Side-Chain Changes in a Minibinder for a FeoA-like Domain

The starting design was a 65-residue helical minibinder that lay with its second and third helices against the target, a ferrous iron transporter FeoA-like domain-containing protein from Pirellulales. All structures were predicted, and the effect of each change was judged from a model's score for the interface, not from experiment.

Target sequence: MSTVEAAPTTPVHRHPQPRVETVLLSALTAGAHARVVEVVAANDDIRRLQALGVCVGRRLQLLKAGDPMVITVVGARVGLSARLAAEVRVEPLDASLPFAPLANAS

Starting binder sequence: SLKEKVENLIIEAINLAYKIKDPEKRESELKKFYFHVNLLLKSGDYSELRAQVKGFIIIFKSDIQ

A model of the two together, with the target as the first chain:
């Protein structure tokens, strides 16, 4: 008698989706593309990040890791301290989506 | 002092920027440099100013090569 107790099974594979996979900007490797998903910072640091163009929804590329790191954002290369980078969470972008043409005009 | 170290880094960054051969690129990079340096000087945040100037030194060196 092949009584298959099929675990109904798909619910086991339906964990609540975690938030979009995110990492700190400081954890990216050089060359990585990412989108800013969260800035967890005090008001002064938020203003500094805004002046650099680092805001939620913005796409960026890590050009050089370190302290400071160098990123491309809003079509410009800027330095970013490791302290500020640790306050920014990003979603890595594996797809090779092109930057907007303005973002590529550095 | 930190202020003195940062002032020396600013001089170094400017000297590197003038080694950028393309005058349009040089002018564009210098405008961005002065924009961020002046904001941080007004705020008095020399620790972040140091980081920004070091970042521009990295950028300018890559533009020279």
């Amino acid at each position: 008698m092949s009584t298959v107790e099929a675990a109904p099974t798909t619910p086991v594979h339906r964990h609540p989706q975690p938030r979009v996979e995110t990492v700190l900007l400081s954890a990216l490797t050089a060359g990585a593309h990412a989108r800013v998903v969260e800035v967890v910072a005090a008001n002064d640091d938020i203003r500094r990040l805004q002046a650099l163009g680092v805001c939620v929804g913005r796409r960026l590329q890590l050009l050089k890791a370190g302290d400071p790191m160098v990123i491309t954002v809003v079509g410009a290369r800027v330095g970013l301290s490791a302290r500020l980078a640790a306050e920014v969470r990003v979603e890595p972008l594996d797809a090779s989506l092109p930057f907007a043409p303005l973002a590529n005009a550095s | 002092s930190l202020k003195e170290k940062v002032e020396n880094l600013i001089i170094e960054a400017i000297n590197l920027a003038y080694k950028i051969k393309d005058p349009e690129k040089r002018e564009s990079e210098l405008k961005k440099f002065y924009f961020h340096v002046n904001l941080l000087l007004k705020s008095g945040d020399y620790s972040e100013l140091r980081a920004q100037v070091k970042g521009f030194i990295i950028i300018f060196k890559s533009d020279i090569q």

From the binder's second helix, His36 and Leu40 met the target's Arg48 and Leu52. From the third, Ile58 and Ile59 covered strand residues around the target's Val70, while Glu48 reached its Ser81 and Arg83. The binder's Glu29, Ser62 and Asp63 gathered around the target's Arg77, with Lys25 nearby. Each candidate was made from the best design so far, called the parent sequence, and compared with it.

The first candidate changed the binder's Lys54, which rested against the target's Pro68, to Asn. It was far inferior by the score. Asn54 still touched Pro68, so the contacts did not explain the loss.

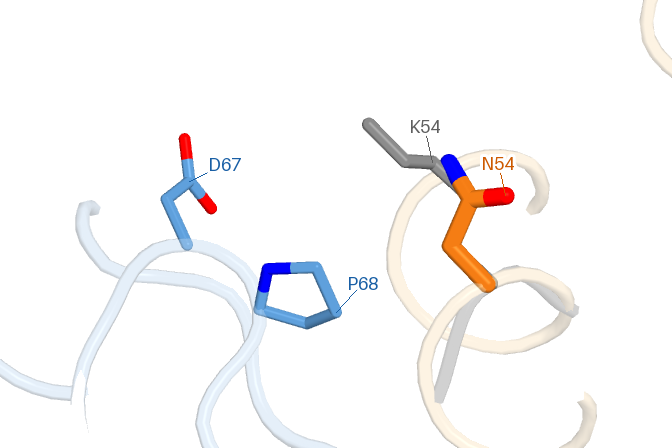
Lys54 to Asn beside the target's Asp67 and Pro68, with the old side chain in gray, the new one in orange and target residues in blue. Throughout, dashed lines are the polar contacts of just the one model drawn; some don't hold up in repeat predictions, and the text doesn't count them.

The binder's Glu48 was next changed to Gln. The glutamate had formed a salt bridge with the target's Arg83, hydrogen-bonded to Ser81 and packed against Leu84. The change was computed to be strongly unfavorable, and the binder could no longer be placed reliably. Glutamine has nearly the same shape but no charge, which suggests that the charge pairing with Arg83 mattered.

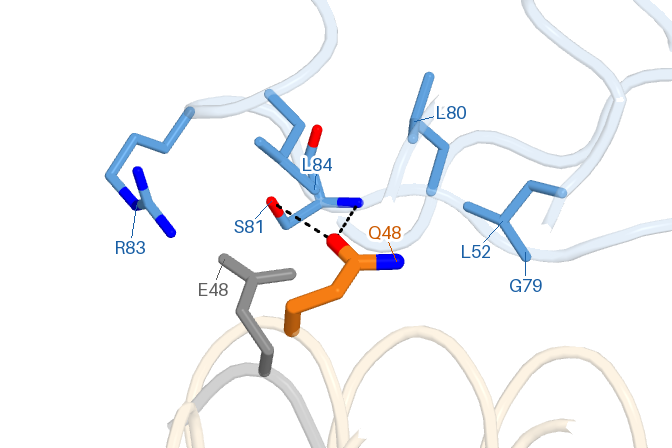
Glu48 to Gln, with the target's Ser81, Arg83 and Leu84.

Another candidate combined Lys32 to Asn with Leu39 to Ala. The lysine had grazed the target's Ala76 and Arg77, and the leucine its Arg48 and Ala51. By the score, the pair was inferior. Asn32 hydrogen-bonded to the backbone of Arg77, Ala39 made no lasting contact, and the binder's Ser43 bonded to Arg48. However, the binder's Gln52 and Ser62 lost their hydrogen bonds to the target, which may have outweighed these gains.

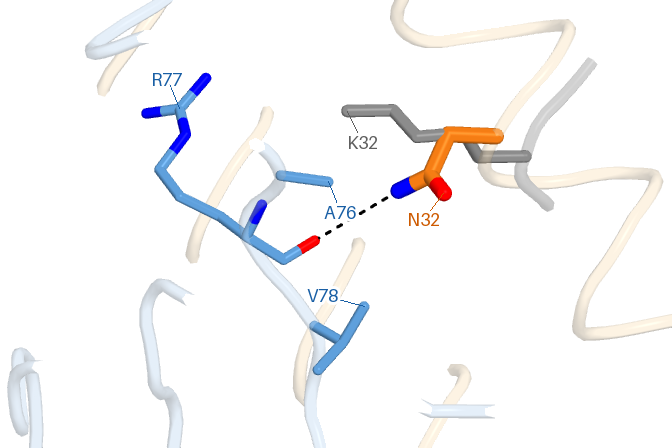
Lys32 to Asn, with the target's Ala76, Arg77 and Val78.

Gln52 to Met was then paired with Ile59 to Glu. The binder's glutamine had hydrogen-bonded to the backbone of the target's Gly79, and the isoleucine had lain against Val70, Arg77 and Val78. This candidate was far inferior by the score and had no dependable predicted arrangement. Removing a hydrogen bond and putting a charge against two valines could each have been costly.

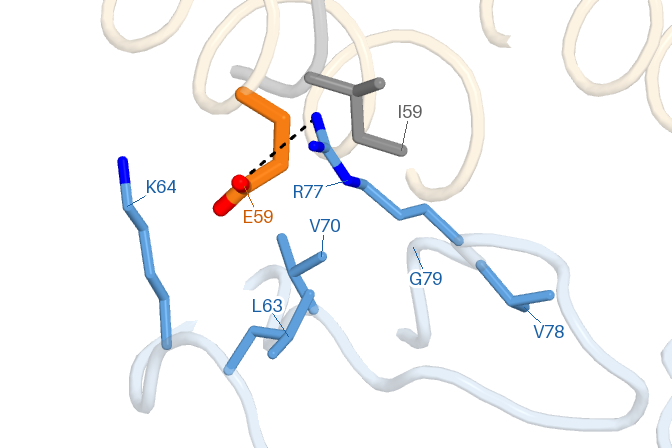
Ile59 to Glu, with the target's Val70, Arg77, Val78 and Gly79.

Ile59 to Ser altered the same contact with the target's valines and Arg77, this time alone. The computed effect was very unfavorable, and the binder's position became uncertain. A small, polar serine probably left the greasy patch uncovered.

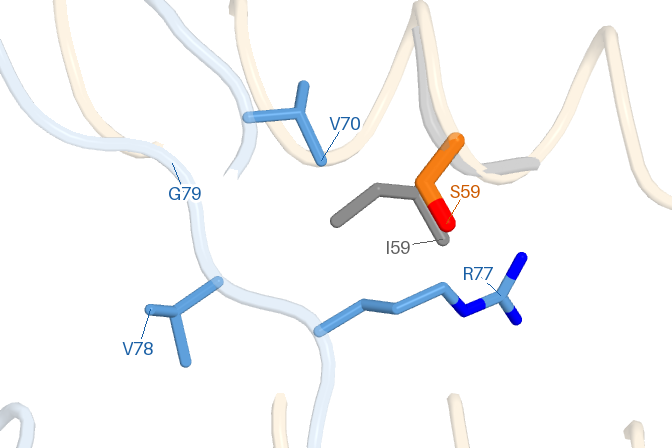
Ile59 to Ser, laid onto the parent's pose, with the target's Val70, Arg77 and Val78.

Two aromatic residues came in together through Leu40 to Tyr and Ile58 to Trp. The leucine had leaned on the target's Arg48, and the isoleucine on Lys64, Pro68 and Val70. The candidate was about level with the parent sequence by the score and was not adopted. Tyr40 kept the Arg48 contact, while Trp58 exchanged Pro68 for Leu63. The binder's Ser43 gained a bond to Arg48, and its Glu48 left Leu84. Both sites appeared to have room for rings, although opposing effects could have cancelled.

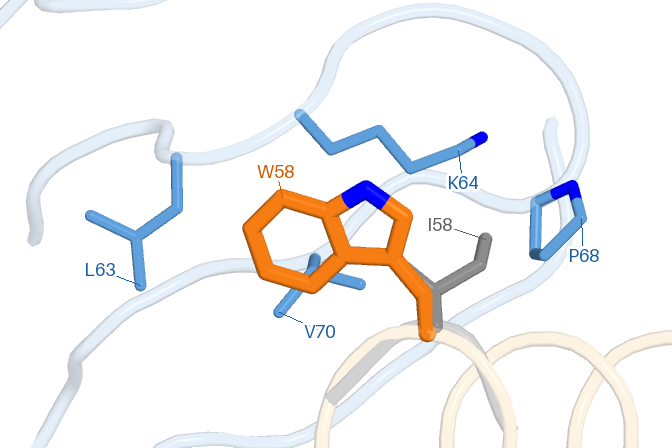
Ile58 to Trp, with the target's Leu63, Lys64, Pro68 and Val70.

The binder's Asp63, a salt-bridge partner of the target's Arg77, was changed to Ala. This was computed to be highly unfavorable. Ala63 only brushed the arginine, and the salt bridge from the binder's Glu29 disappeared too. The aspartate may therefore have held Arg77 where both acids could reach it.

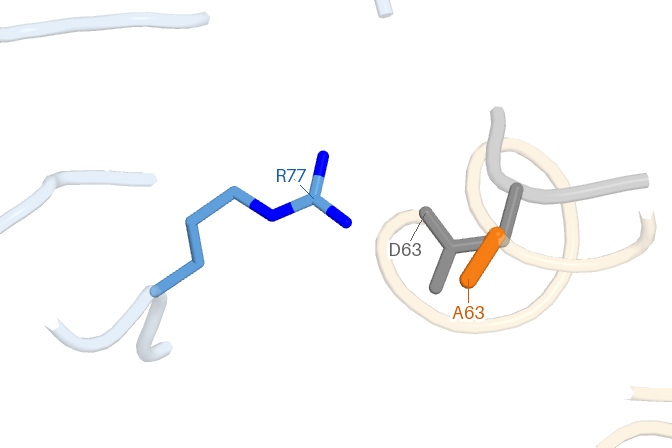
Asp63 to Ala, with the target's Arg77.

Ile59 to Gln placed a longer side chain where isoleucine had met the target's Val70, Arg77 and Val78. The result was far inferior by the score, and the model did not settle on a complex. Restoring bulk was apparently insufficient when the side chain ended in a polar amide.

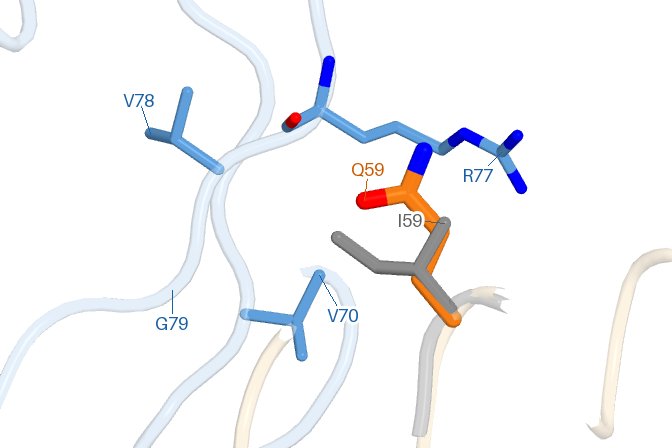
Ile59 to Gln, laid onto the parent's pose, with the target's Val70, Arg77 and Val78.

Ile59 to Phe offered those three target residues an aromatic ring. It was computed to be strongly unfavorable, again without a trustworthy placement. Since phenylalanine is hydrophobic, the site seemed to select for shape as well, and a broad ring may not have fitted where the branched isoleucine did.

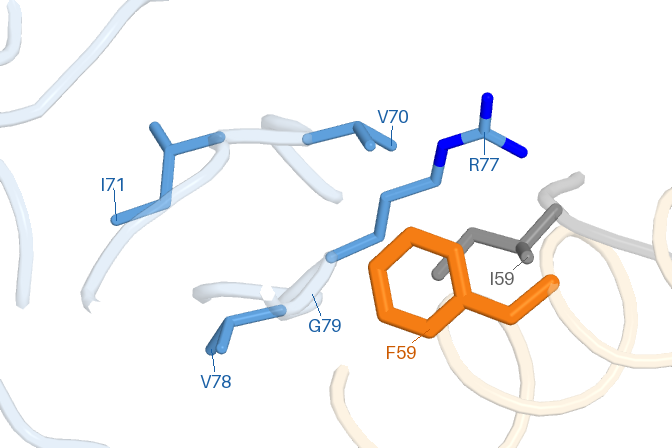
Ile59 to Phe, with the target's Val70, Ile71, Arg77 and Val78.

Asp63 to Trp replaced the binder's acid opposite the target's Arg77 with a large ring system. The score placed this candidate far below the parent sequence. Trp63 packed against the arginine and the binder's Ser43 bonded to Arg48, but Glu29 lost its salt bridge and Lys25 was no longer near Arg77. Packing, it seemed, could not substitute for charge pairing.

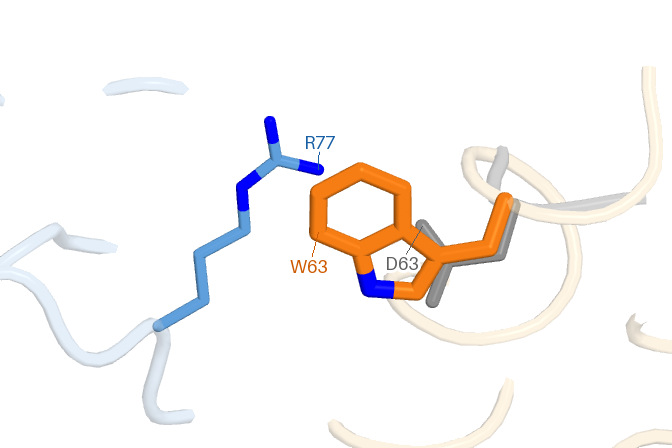
Asp63 to Trp, with the target's Arg77.

His36 to Phe was tested with Gln65 to Asn. The binder's histidine had hydrogen-bonded to the target's Arg48 and touched Leu52, whereas the terminal glutamine had no regular partner. Together they were computed to be very unfavorable. Phe36 lay against the target's Ala51 and Leu52 without the hydrogen bond, and Asn65 remained free. Although the binder's Ser43 bonded to Arg48, its Glu29 parted from Arg77 and its Ile58 from Lys64. The phenylalanine was the likelier cause, but it was not tested alone.

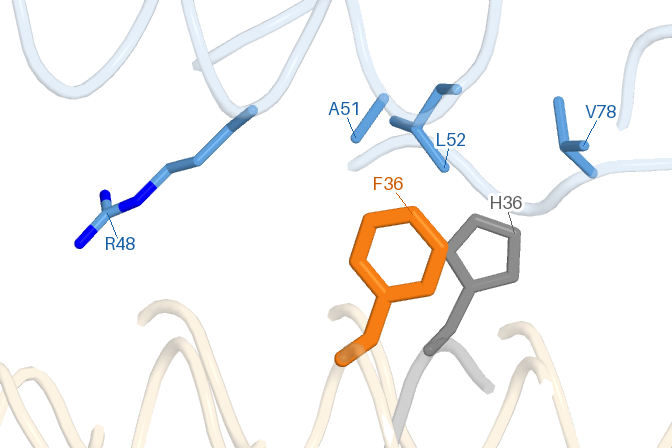
His36 to Phe, with the target's Arg48, Ala51, Leu52 and Val78.

The binder's Ala51, which sat against the target's Ser81, was changed to Gln. This candidate was superior by the score and became the parent sequence. Gln51 kept the Ser81 contact and hydrogen-bonded to both the side chain and the backbone of the target's Asp67. Its length and amide group probably let it engage a polar loop that alanine could not reach.

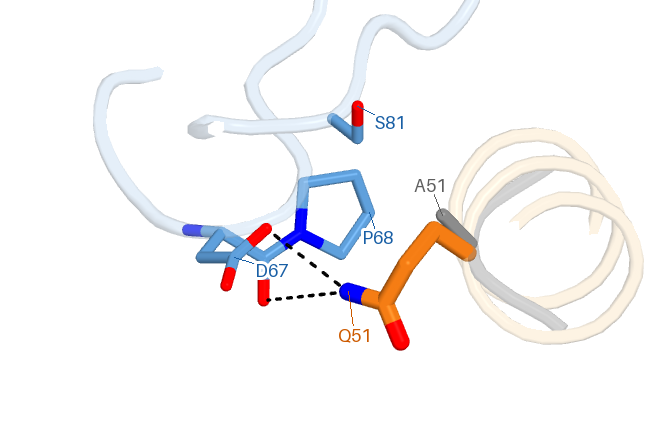
Ala51 to Gln, with the target's Asp67, Pro68 and Ser81.

With Gln51 in place, Gln52 to Tyr was combined with Ile59 to Val, altering the bond to the target's Gly79 and the packing around Val70. The computed outcome was strongly unfavorable. Tyr52 rested on the target's Leu52 instead of bonding to Gly79, and Val59 retained Val70 and Arg77 but lost Val78. The binder's Glu29 and Ser62 also released Arg77, while Ser43 and Ile58 picked up contacts with Arg48 and Pro68, respectively. Either change could have been responsible.

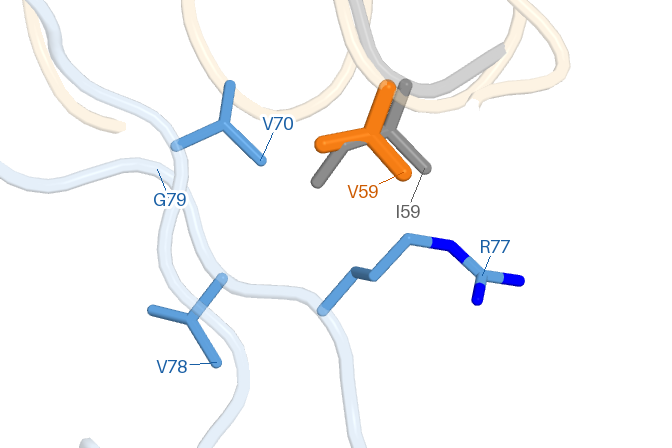
Ile59 to Val, with the target's Val70, Arg77, Val78 and Gly79.

Gln52 to Met was then examined alone, at the binder position that bonded to the backbone of the target's Gly79. It was far inferior by the score. Like tyrosine, methionine packed against the target's Leu52 and gave up the hydrogen bond, which pointed to that bond as the glutamine's main contribution. It also meant that neither earlier double change involving Gln52 could be blamed simply on position 59.

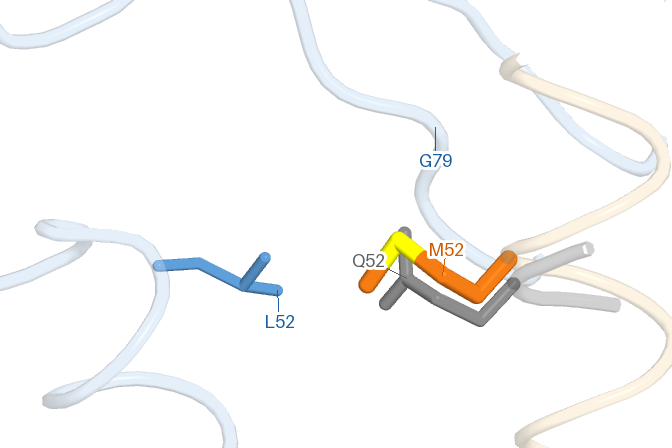
Gln52 to Met, with the target's Leu52 and Gly79.

A further candidate joined Lys32 to Arg with Ser62 to Asp. The binder's lysine had only skimmed the target's Ala76 and Arg77, and the serine had hydrogen-bonded to Arg77. The pair was computed to be favorable, and both changes entered the parent sequence. Arg32 packed against Ala76, while Asp62 made only a glancing contact with Arg77. Closer packing or extra negative charge near Arg77 might have helped, but the contributions were not separated.

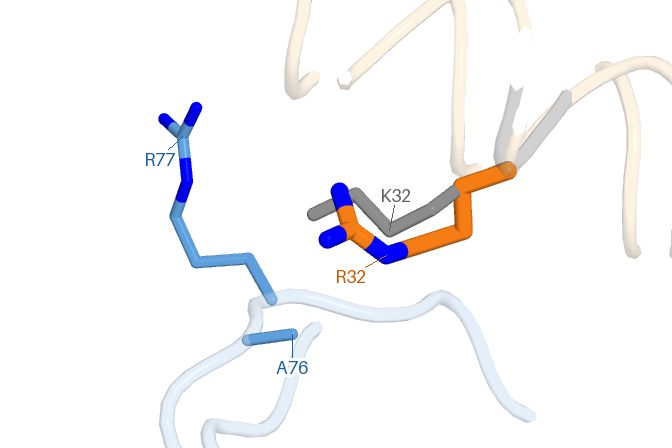
Lys32 to Arg, with the target's Ala76 and Arg77.

Glu29 to Ala and Asp63 to Asn together changed both binder residues that formed salt bridges with the target's Arg77. By the score, this candidate was far inferior. Ala29 had no steady contact, and Asn63 offered Arg77 only a neutral hydrogen bond. The binder's Lys25 was no longer close to Arg77, and its Glu48 lost packing against Arg83. As with the other replacements of Asp63, lost charge pairing was the probable cause.

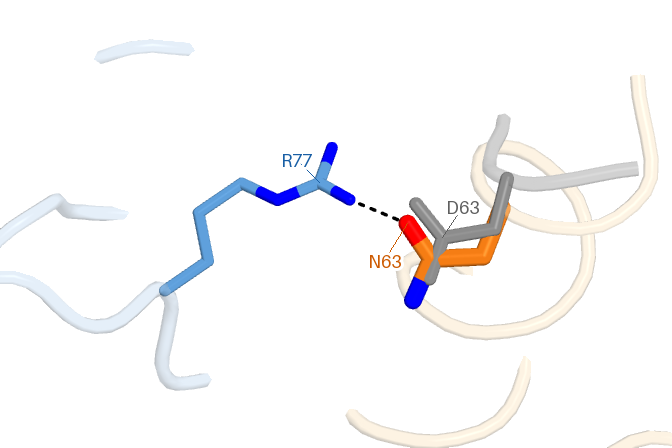
Asp63 to Asn, with the target's Arg77.

The best design thus carried Ala51 to Gln, Lys32 to Arg and Ser62 to Asp. It was far superior to the starting design by the score, and its interface was predicted with confidence.

Final binder sequence: SLKEKVENLIIEAINLAYKIKDPEKRESELKRFYFHVNLLLKSGDYSELRQQVKGFIIIFKDDIQ

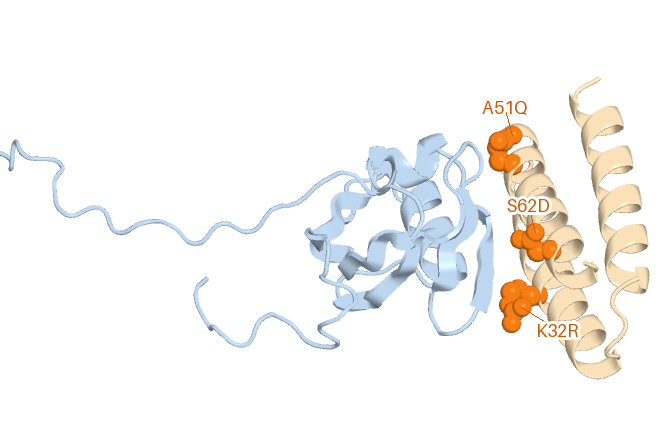
The final complex, with the target in pale blue, the binder in pale orange and the side chains that differ from the start as orange spheres.

The predictions favored a binder with a closely fitted hydrophobic contact surrounded by specific polar ones. They favored isoleucine at binder position 59 against the target's Val70 and Val78, and acids at 48 for Arg83 and at 63, supported by Glu29, for Arg77. Glutamine was preferred at 51 and 52, bonding to the target's Asp67 and Gly79 backbone, respectively. The binder's Arg32 and Asp62 were favored as a pair, Lys54 was preferred to asparagine, and His36 was best kept on less direct evidence. Positions 40 and 58 tolerated aromatic rings together without gain. The changes to avoid, by these predictions, were neutralizing the salt-bridging acids, trading the Gln52 hydrogen bond for packing, and placing a polar or aromatic side chain at 59.